# Side-chain swaps in a minibinder against a DUF86 protein

The target is a DUF86 domain-containing protein from an unclassified Elusimicrobiota bacterium, and the sequence shown may be one domain of it. Its site is a mostly helical surface with hydrophobic, polar and charged patches. The binder has 63 residues.

Target sequence: MLDRERILAKSGELERYLKELDEVFPANIEEYKKIEKKRSCERILQLIIECLIDIAKLFVKNLRLGIPSGENDLLKKLSEAKVLSASSAAALQSMRGFRNILIHDYADVDDALVFKYVMENSGDFDKIRREFLEFLKNGK

Starting binder: LEELKRQAREAVREGNENRAINFLLQMYAIASDEGDEEAMREARRLIAEVRKEFRRRRAEASQ

Predicted structure:
């Protein structure tokens, strides 16, 4: 039996972060280049991605899919169990890579990379959230 | 990891910068899980190369 209460609570946190990103994220690159906006967006993105991973971990634990050997194995287990579509699992894998680059802040994470990433990929945050909730609704 | 690089190269040929970068971000994540520092450096280098190539294409389109 899935721990519906904990999964729903994490989904609520995710919804809050998604709303915050929508409120903060500017429509153009020039506004994004302001250090305050850039730092806020980067922080919120990290929180979103970490929240998605936390939900994924809850599903693996509650469905007894075994102890994952790492986050890649975590996502593989969820795709095989049909909790996430193959495309959503790949998207979350890409998000893990993006988060890791942001954390390392190597040499030159420039404003254009982050701005463009959000513009082109942020729809997948909500898609993954919806897939998690749809599985929860249909499973027990 | 070689399949992800192949997919990224195909995305570049198709003119799709975002797809290419997303394949390389997946490569980075997997390399990071495995502690494969060489593959992590390669993924970062390839991301930079893709971004440079598309900046060049955009500059040429504006000429």
């Amino acid at each position: 039996m899935l721990d519906r209460e904990r999964i729903l609570a994490k989904s609520g946190e995710l919804e809050r972060y998604l709303k915050e990103l929508d409120e903060v994220f500017p429509a153009n690159i020039e506004e994004y280049k302001k250090i305050e906006k850039k730092r806020s967006c980067e922080r919120i993105l990290q929180l979103i991605i970490e929240c998605l991973i936390d939900i994924a971990k809850l599903f693996v634990k509650n469905l007894r899919l075994g102890i994952p050997s790492g986050e890649n194995d975590l996502l593989k287990k969820l795709s095989e169990a049909k909790v996430l579509s193959a495309s959503s699992a790949a998207a979350l894998q890409s998000m893990r890579g993006f988060r890791n680059i942001l954390i390392h802040d190597y040499a030159d994470v420039d404003d254009a990379l982050v701005f463009k990433y959000v513009m082109e990929n942020s729809g997948d945050f909500d898609k993954i959230r919806r897939e998690f909730l749809e599985f929860l609704k249909n499973g027990k | 990891l070689e399949e992800l690089k192949r997919q990224a190269r195909e995305a570049v040929r198709e003119g799709n910068e975002n797809r290419a970068i997303n394949f390389l971000l997946q490569m980075y994540a997997i390399a990071s899980d495995e502690g494969d520092e060489e593959a992590m450096r390669e993924a970062r280098r390839l991301i930079a190369e893709v971004r440079k190539e598309f900046r060049r294409r955009r500059a040429e389109a504006s000429q």

The binder's second helix lies along the target stretch from Ala90 to Ile101 and reaches Glu71 and Asn72 at one end and Lys116 to Asn121 at the other. Its third helix approaches target Asp110 and Leu113. All structures and effects described here come from computation, not from experiment. Each mutant is compared with the current lead, which at first is the starting binder.

## 1. E17N/N22A

Binder Glu17 forms a salt bridge with target Lys116, and binder Asn22 hydrogen-bonds to Ser94 and Asn121. With both swapped, computed binding goes down sharply. Asn17 finds no lasting partner, and Ala22 only grazes Ser94. Losing the charge pair, the hydrogen bonds or both probably explains the drop.

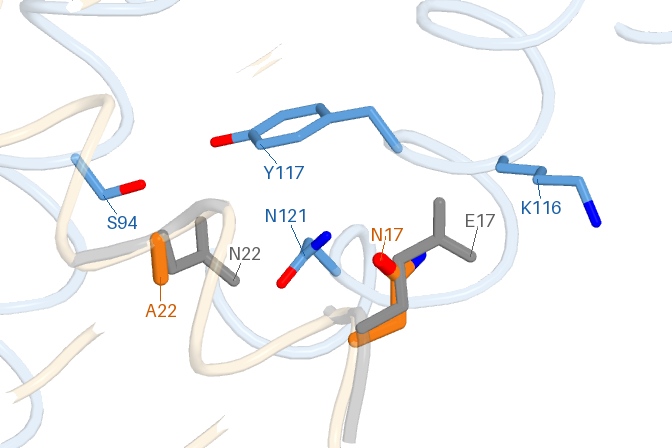
E17N/N22A near target Ser94, Lys116 and Asn121, with old side chains gray, new ones orange and target residues blue. The close-ups each come from a single predicted structure, whose polar contacts are dashed; the text follows the consensus of the predictions, so the two can differ.

## 2. L25V/Q26M

Binder Leu25 rests against target Ser94, Phe98 and Tyr117, while its neighbor Gln26 lies on Ala90, Gln93 and Ser94. Predicted binding is far weaker for this mutant, and the model cannot place it reliably. Valine may be too short to reach the aromatic rings, and methionine removes an amide from a fairly polar patch.

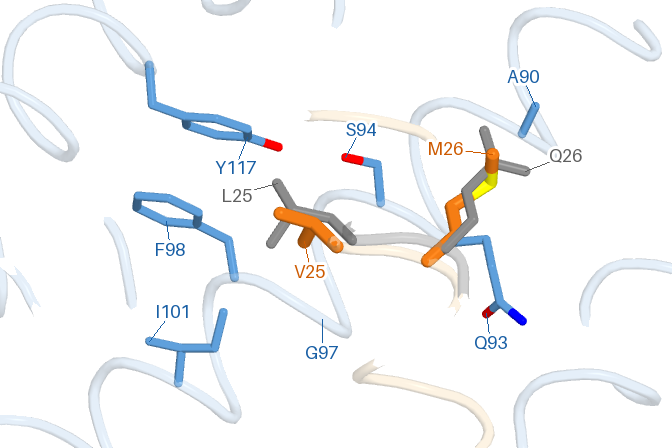
L25V/Q26M with target Gln93, Ser94, Phe98 and Tyr117.

## 3. L25R/R44H

This mutant replaces Leu25, the binder's contact with target Phe98 and Tyr117, along with Arg44, a third-helix residue with no regular target partner. Predicted affinity decreases greatly, and no dependable bound structure emerges. Putting a charge against the aromatic patch is the likelier cause, though the two swaps are not separated.

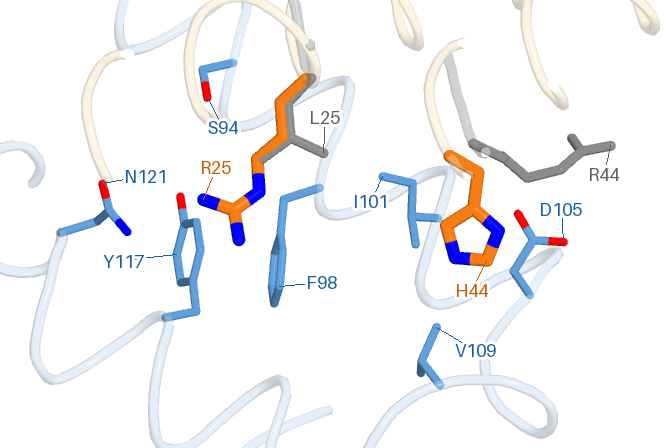
L25R/R44H with target Phe98, Ile101, Asp105 and Tyr117.

## 4. E17R/A29R

Binder Glu17 pairs with target Lys116, and Ala29 sits against target Arg96. With arginine at both positions, the binder is much less likely to bind, by the model. Its placement is too uncertain to read contacts from. Each new arginine would face a positive target residue, and Arg29 would also need far more room than alanine.

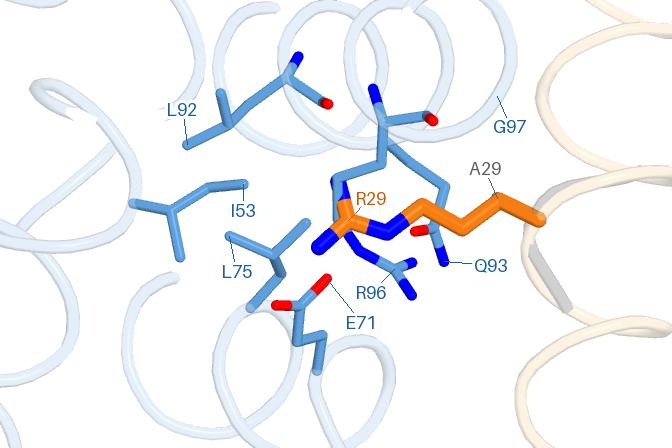
A29R laid onto the earlier design's pose, near target Gln93, Arg96 and Gly97.

## 5. N18Y/A29S

Binder Asn18 touches target Glu120 and hydrogen-bonds to Asn121, while Ala29 presents its methyl group to Arg96. The swaps bring a large decrease in predicted affinity. Tyr18 lies against Lys116 and Glu120 but lacks the bond to Asn121, and the salt bridge from binder Glu17 to Lys116 disappears. Ser29 stays on Arg96 and bonds to the Gln93 backbone. The lost polar links may outweigh that gain.

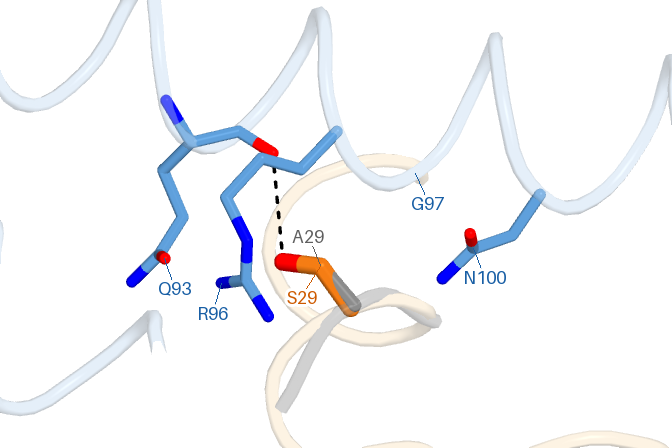
A29S with target Gln93, Arg96, Gly97 and Asn100.

## 6. N18R/A29S

Here arginine replaces binder Asn18, the partner of target Glu120 and Asn121, and serine again replaces Ala29 beside Arg96. Computed binding goes down steeply. Yet Arg18 keeps the Asn121 bond, adds one to the Glu120 backbone and forms a salt bridge with Asp124, while Ser29 hydrogen-bonds to Gln93. These contacts do not explain the loss. A29S, shared with the previous mutant, is a suspect but is never tested alone.

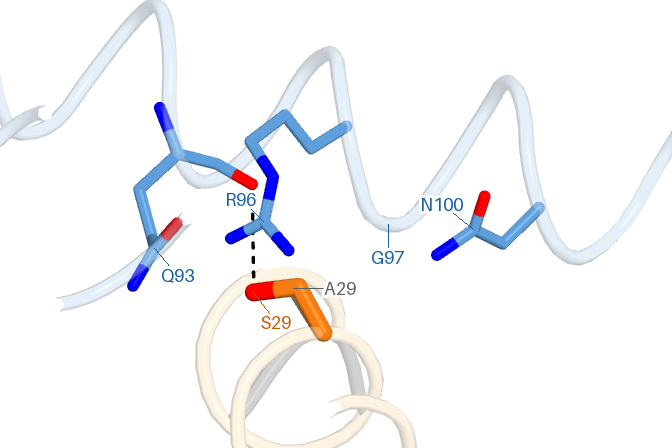
A29S in the N18R/A29S mutant, with target Gln93, Arg96 and Gly97.

## 7. A29P/D33L

Binder Ala29 and Asp33 both meet target Arg96, the aspartate through a salt bridge. Asp33 also bonds to the Asn72 backbone and lies near the like-charged Glu71. The mutant's predicted binding is much weaker, with no trustworthy docking. Proline probably distorts the second helix, and leucine cannot pair with the charge of Arg96.

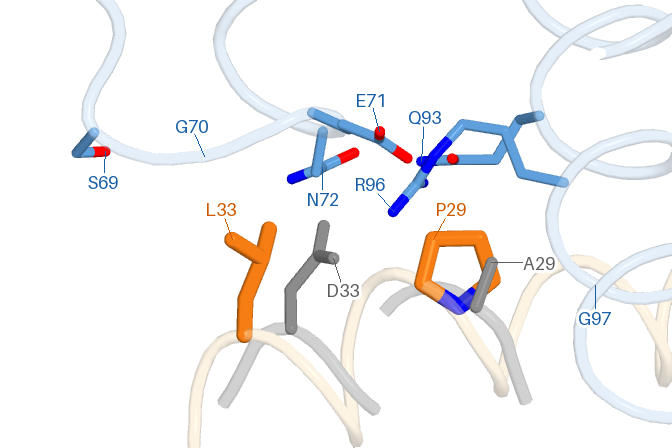
A29P/D33L laid onto the earlier design's pose, near target Glu71, Asn72 and Arg96.

## 8. E37R/R44L

Glu37 and Arg44 lie in the binder's third helix, and neither holds a lasting contact with the target. Predicted affinity increases, and the mutant becomes the current lead, carrying both swaps forward. Leu44 settles against target Ile101, Asp105 and Asp108, while Arg37 stays out of the interface. New hydrophobic contact with Ile101 is a plausible reason, although a contribution from E37R cannot be excluded.

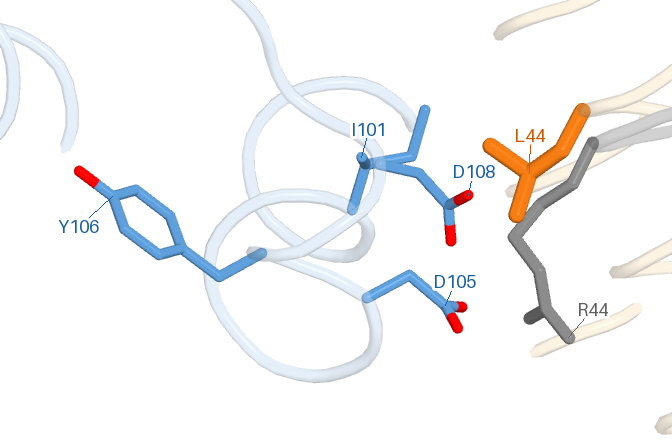
R44L with target Ile101, Asp105, Tyr106 and Asp108.

## 9. I21V/R51M

Binder Ile21 has no consistent target contact, whereas Arg51 forms a salt bridge with target Asp110 and leans on Leu113. Computed binding is about unchanged, so the current lead stays. Met51 gives up the salt bridge and covers Ala112 and Leu113, and Val21 brushes Leu113. Binder Ile47 also reaches Leu113, and Asn22 and Gln26 gain hydrogen bonds to Ser94. The gains and the loss may roughly cancel.

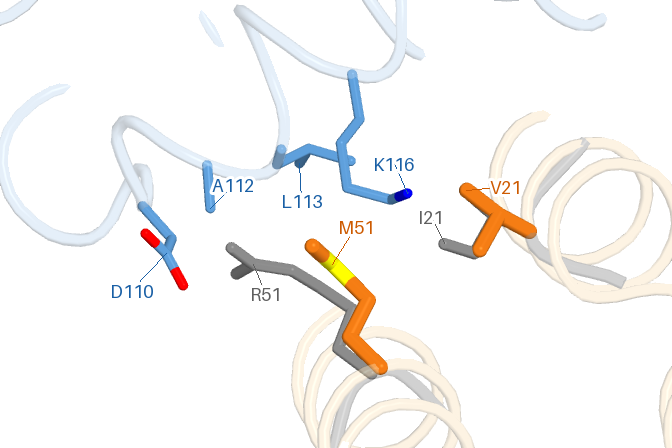
I21V/R51M with target Asp110, Ala112, Leu113 and Lys116.

## 10. Q26H/A29L

Binder Gln26 lies across target Ala90, Gln93 and Ser94, and Ala29, one helical turn away, meets Arg96. By the model, this mutant is far less likely to bind, and its position on the target is unresolved. Leucine may be too bulky where the two helices approach closely, and the histidine ring could fit less well than a flexible glutamine.

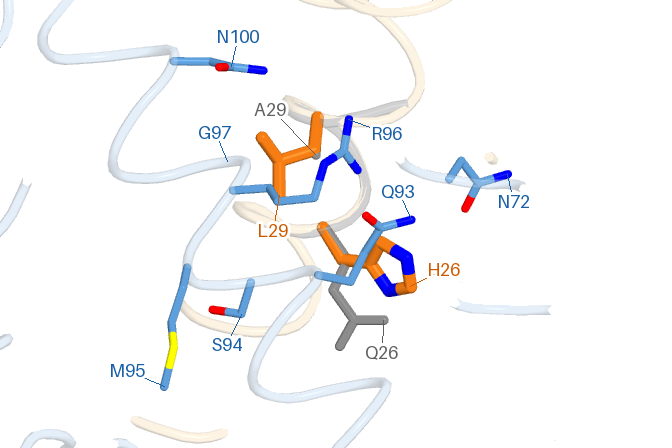
Q26H/A29L laid onto the earlier design's pose, near target Gln93, Ser94, Arg96 and Gly97.

## 11. L25I/Q26R

These swaps replace binder Leu25, on target Ser94, Phe98 and Tyr117, and Gln26, on Ala90, Gln93 and Ser94. Predicted binding is weaker. Both new residues keep the old partners, and Ile25 adds Gly97 and Ile101. Nearby, binder Tyr28 trades Gly97 for Asp105, Ala29 leaves Arg96, and Ser32 loses a hydrogen bond to Asn100. Isoleucine's different branching or arginine's bulk may nudge the helix out of its close fit.

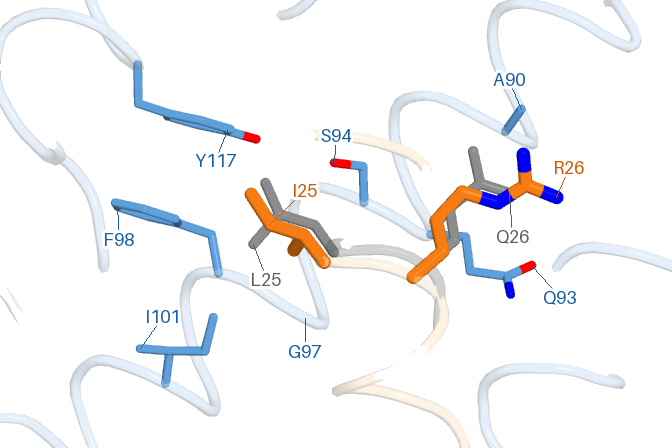
L25I/Q26R with target Gln93, Ser94, Phe98, Ile101 and Tyr117.

## 12. N22Y/R58W

Binder Asn22 bridges target Ser94 and Asn121 with hydrogen bonds, and Arg58 sits near the similarly charged Lys116. The result is a large decrease in predicted affinity. Tyr22 lies on Ala90, Ala91 and Ser94 and bonds to the Ala91 backbone, but the original bridge is gone, as is the bond from binder Ser32 to Asn100. Trp58 finds no stable partner. As with N22A, losing the bridging amide is a likely cost, which removing the charge clash does not repay.

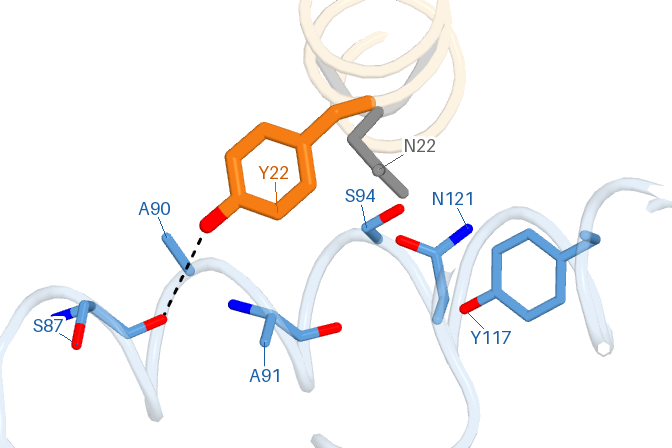
N22Y with target Ala90, Ala91, Ser94 and Asn121.

## 13. L25H/R51M

Binder Leu25 contacts target Ser94, Phe98 and Tyr117, and Arg51 contacts Asp110 and Leu113. Computed binding goes down by a wide margin, and the model settles on no clear complex. Because R51M is tolerated alongside I21V, histidine is the more probable cause. Its polar ring seems a poor substitute for leucine against the aromatic patch.

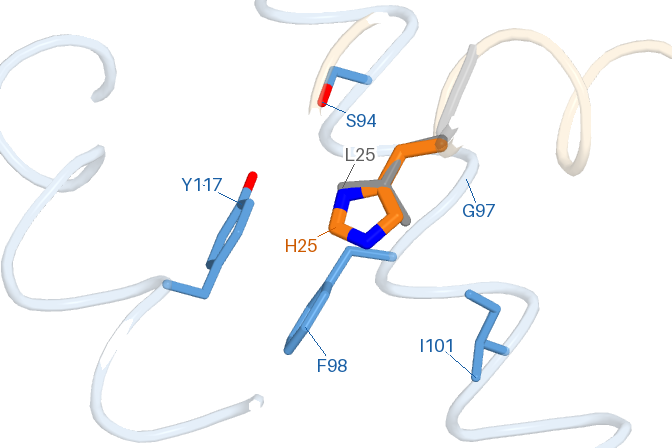
L25H laid onto the earlier design's pose, near target Ser94, Phe98 and Tyr117.

## 14. Q26A/R51H

This mutant shortens binder Gln26, which covers target Ala90, Gln93 and Ser94, and replaces Arg51, the salt-bridge partner of Asp110. It is less likely to bind, by the model. His51 hydrogen-bonds to Asp110 and touches Ala112 and Leu113, but Ala26 scarcely reaches Gln93 and Ser94. Binder Asn22 exchanges its Ser94 hydrogen bond for one involving the backbone, and Ser32 loses Asn100. Looser contact along the second helix may account for the decline.

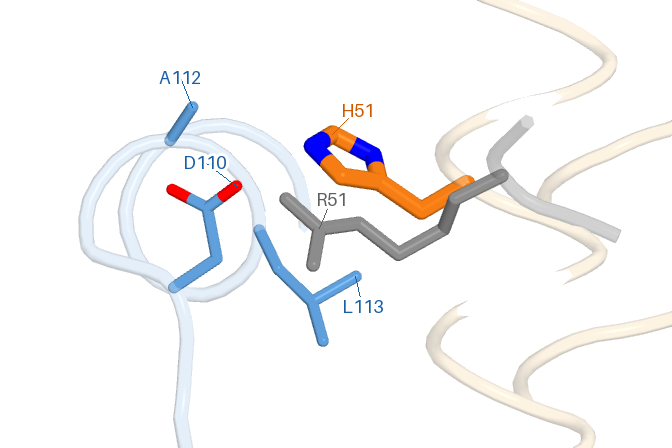
R51H with target Asp110, Ala112 and Leu113.

## 15. L1M/R51M

Leu1, at the binder's amino terminus, has no regular target contact, while Arg51 engages target Asp110 and Leu113. Computed binding goes up, and both swaps pass into the current lead. Met51 lies on Ala112 and Leu113, and Met1 stays clear of the target. Binder Glu17 now also rests against Lys116, and Asn22 and Gln26 gain hydrogen bonds to Ser94. Methionine plausibly suits this nonpolar patch, but I21V/R51M makes similar contacts with no predicted gain, so R51M alone cannot take the credit.

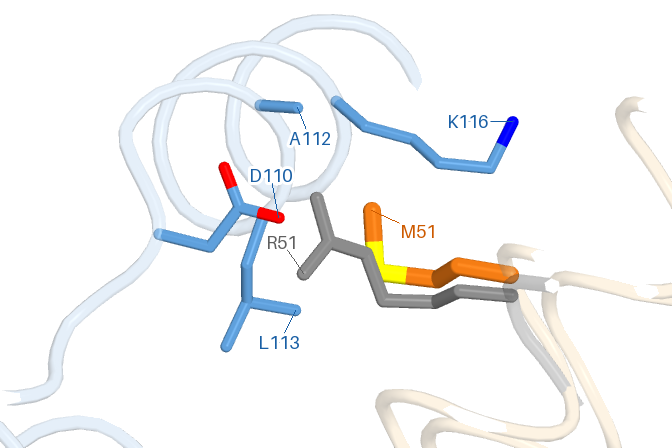
R51M with target Asp110, Ala112, Leu113 and Lys116.

## 16. A29K/D33L

In the current lead, binder Ala29 touches target Arg96, and Asp33 forms a salt bridge with it close to Glu71. Predicted binding becomes far weaker, and the model offers no reliable arrangement of the two chains. Lysine would bring bulk and positive charge up to Arg96 just as leucine removes its acidic partner, and either could be costly.

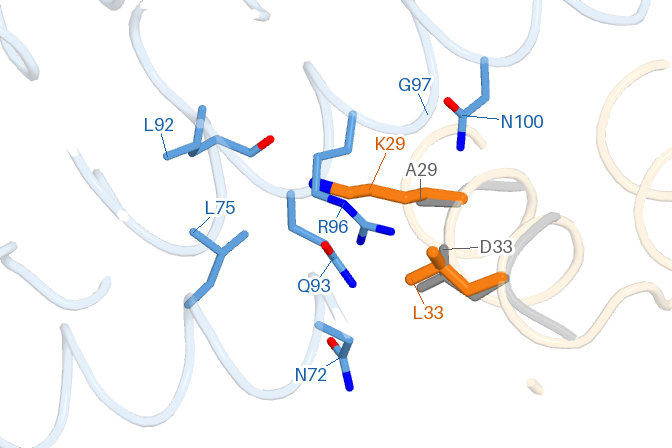
A29K/D33L laid onto the earlier design's pose, near target Asn72, Gln93 and Arg96.

## 17. I21V/V50A

Binder Ile21 now rests on target Lys116, while Val50 in the third helix has no persistent target partner. Predicted affinity holds about level, and the current lead is retained. Val21 lightly touches Leu113, Ala50 makes no stable contact, and binder Glu17 no longer lies against Lys116, though their salt bridge remains. Both positions appear to tolerate modest trimming.

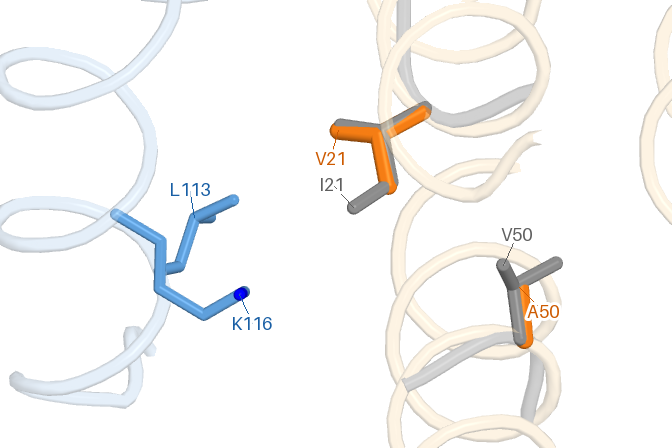
I21V/V50A with target Leu113 and Lys116.

## The final design

The best design overall is mutant 15, which carries L1M/E37R/R44L/R51M. Its predicted binding is far stronger than that of the starting binder, and the model is confident in its interface.

Final binder: MEELKRQAREAVREGNENRAINFLLQMYAIASDEGDREAMREALRLIAEVMKEFRRRRAEASQ

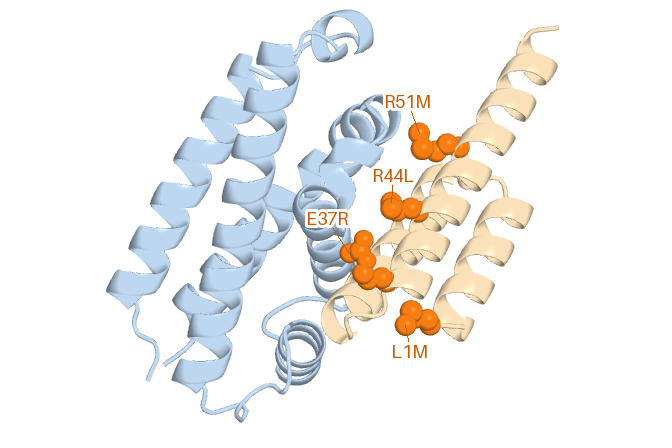
The whole final complex, with the target pale blue, the binder pale orange and side chains that differ from the start as orange spheres.

## What the predictions favor

Every mutant contains paired swaps, so preferences at single positions are inferences. The binder's second helix carries the center of the interface. There the predictions favor leucine at 25 against target Phe98 and Tyr117, asparagine at 22 between Ser94 and Asn121, glutamine at 26 over Gln93 and Ser94, and a small alanine at 29 against Arg96. Toward the helix ends they favor keeping acidic residues, Glu17 for target Lys116 and Asp33 for Arg96, along with Asn18 for Asn121. Binder Tyr28 and Ser32, never swapped, complete this face around target Asn100.

On the third helix, the predictions favor hydrophobic side chains, with Leu44 on target Ile101 and Met51 on Ala112 and Leu113, even at the cost of the Asp110 salt bridge. Binder Met40 and Ile47 add contact with His104 and Leu113.

The changes to avoid are polar, charged or beta-branched residues at 25, loss of the amide at 22, bulk or proline at 29, and positive charges facing target Arg96 or Lys116. Even serine at 29 appears only in mutants with much weaker predicted binding, which shows that added hydrogen bonds do not guarantee a better design.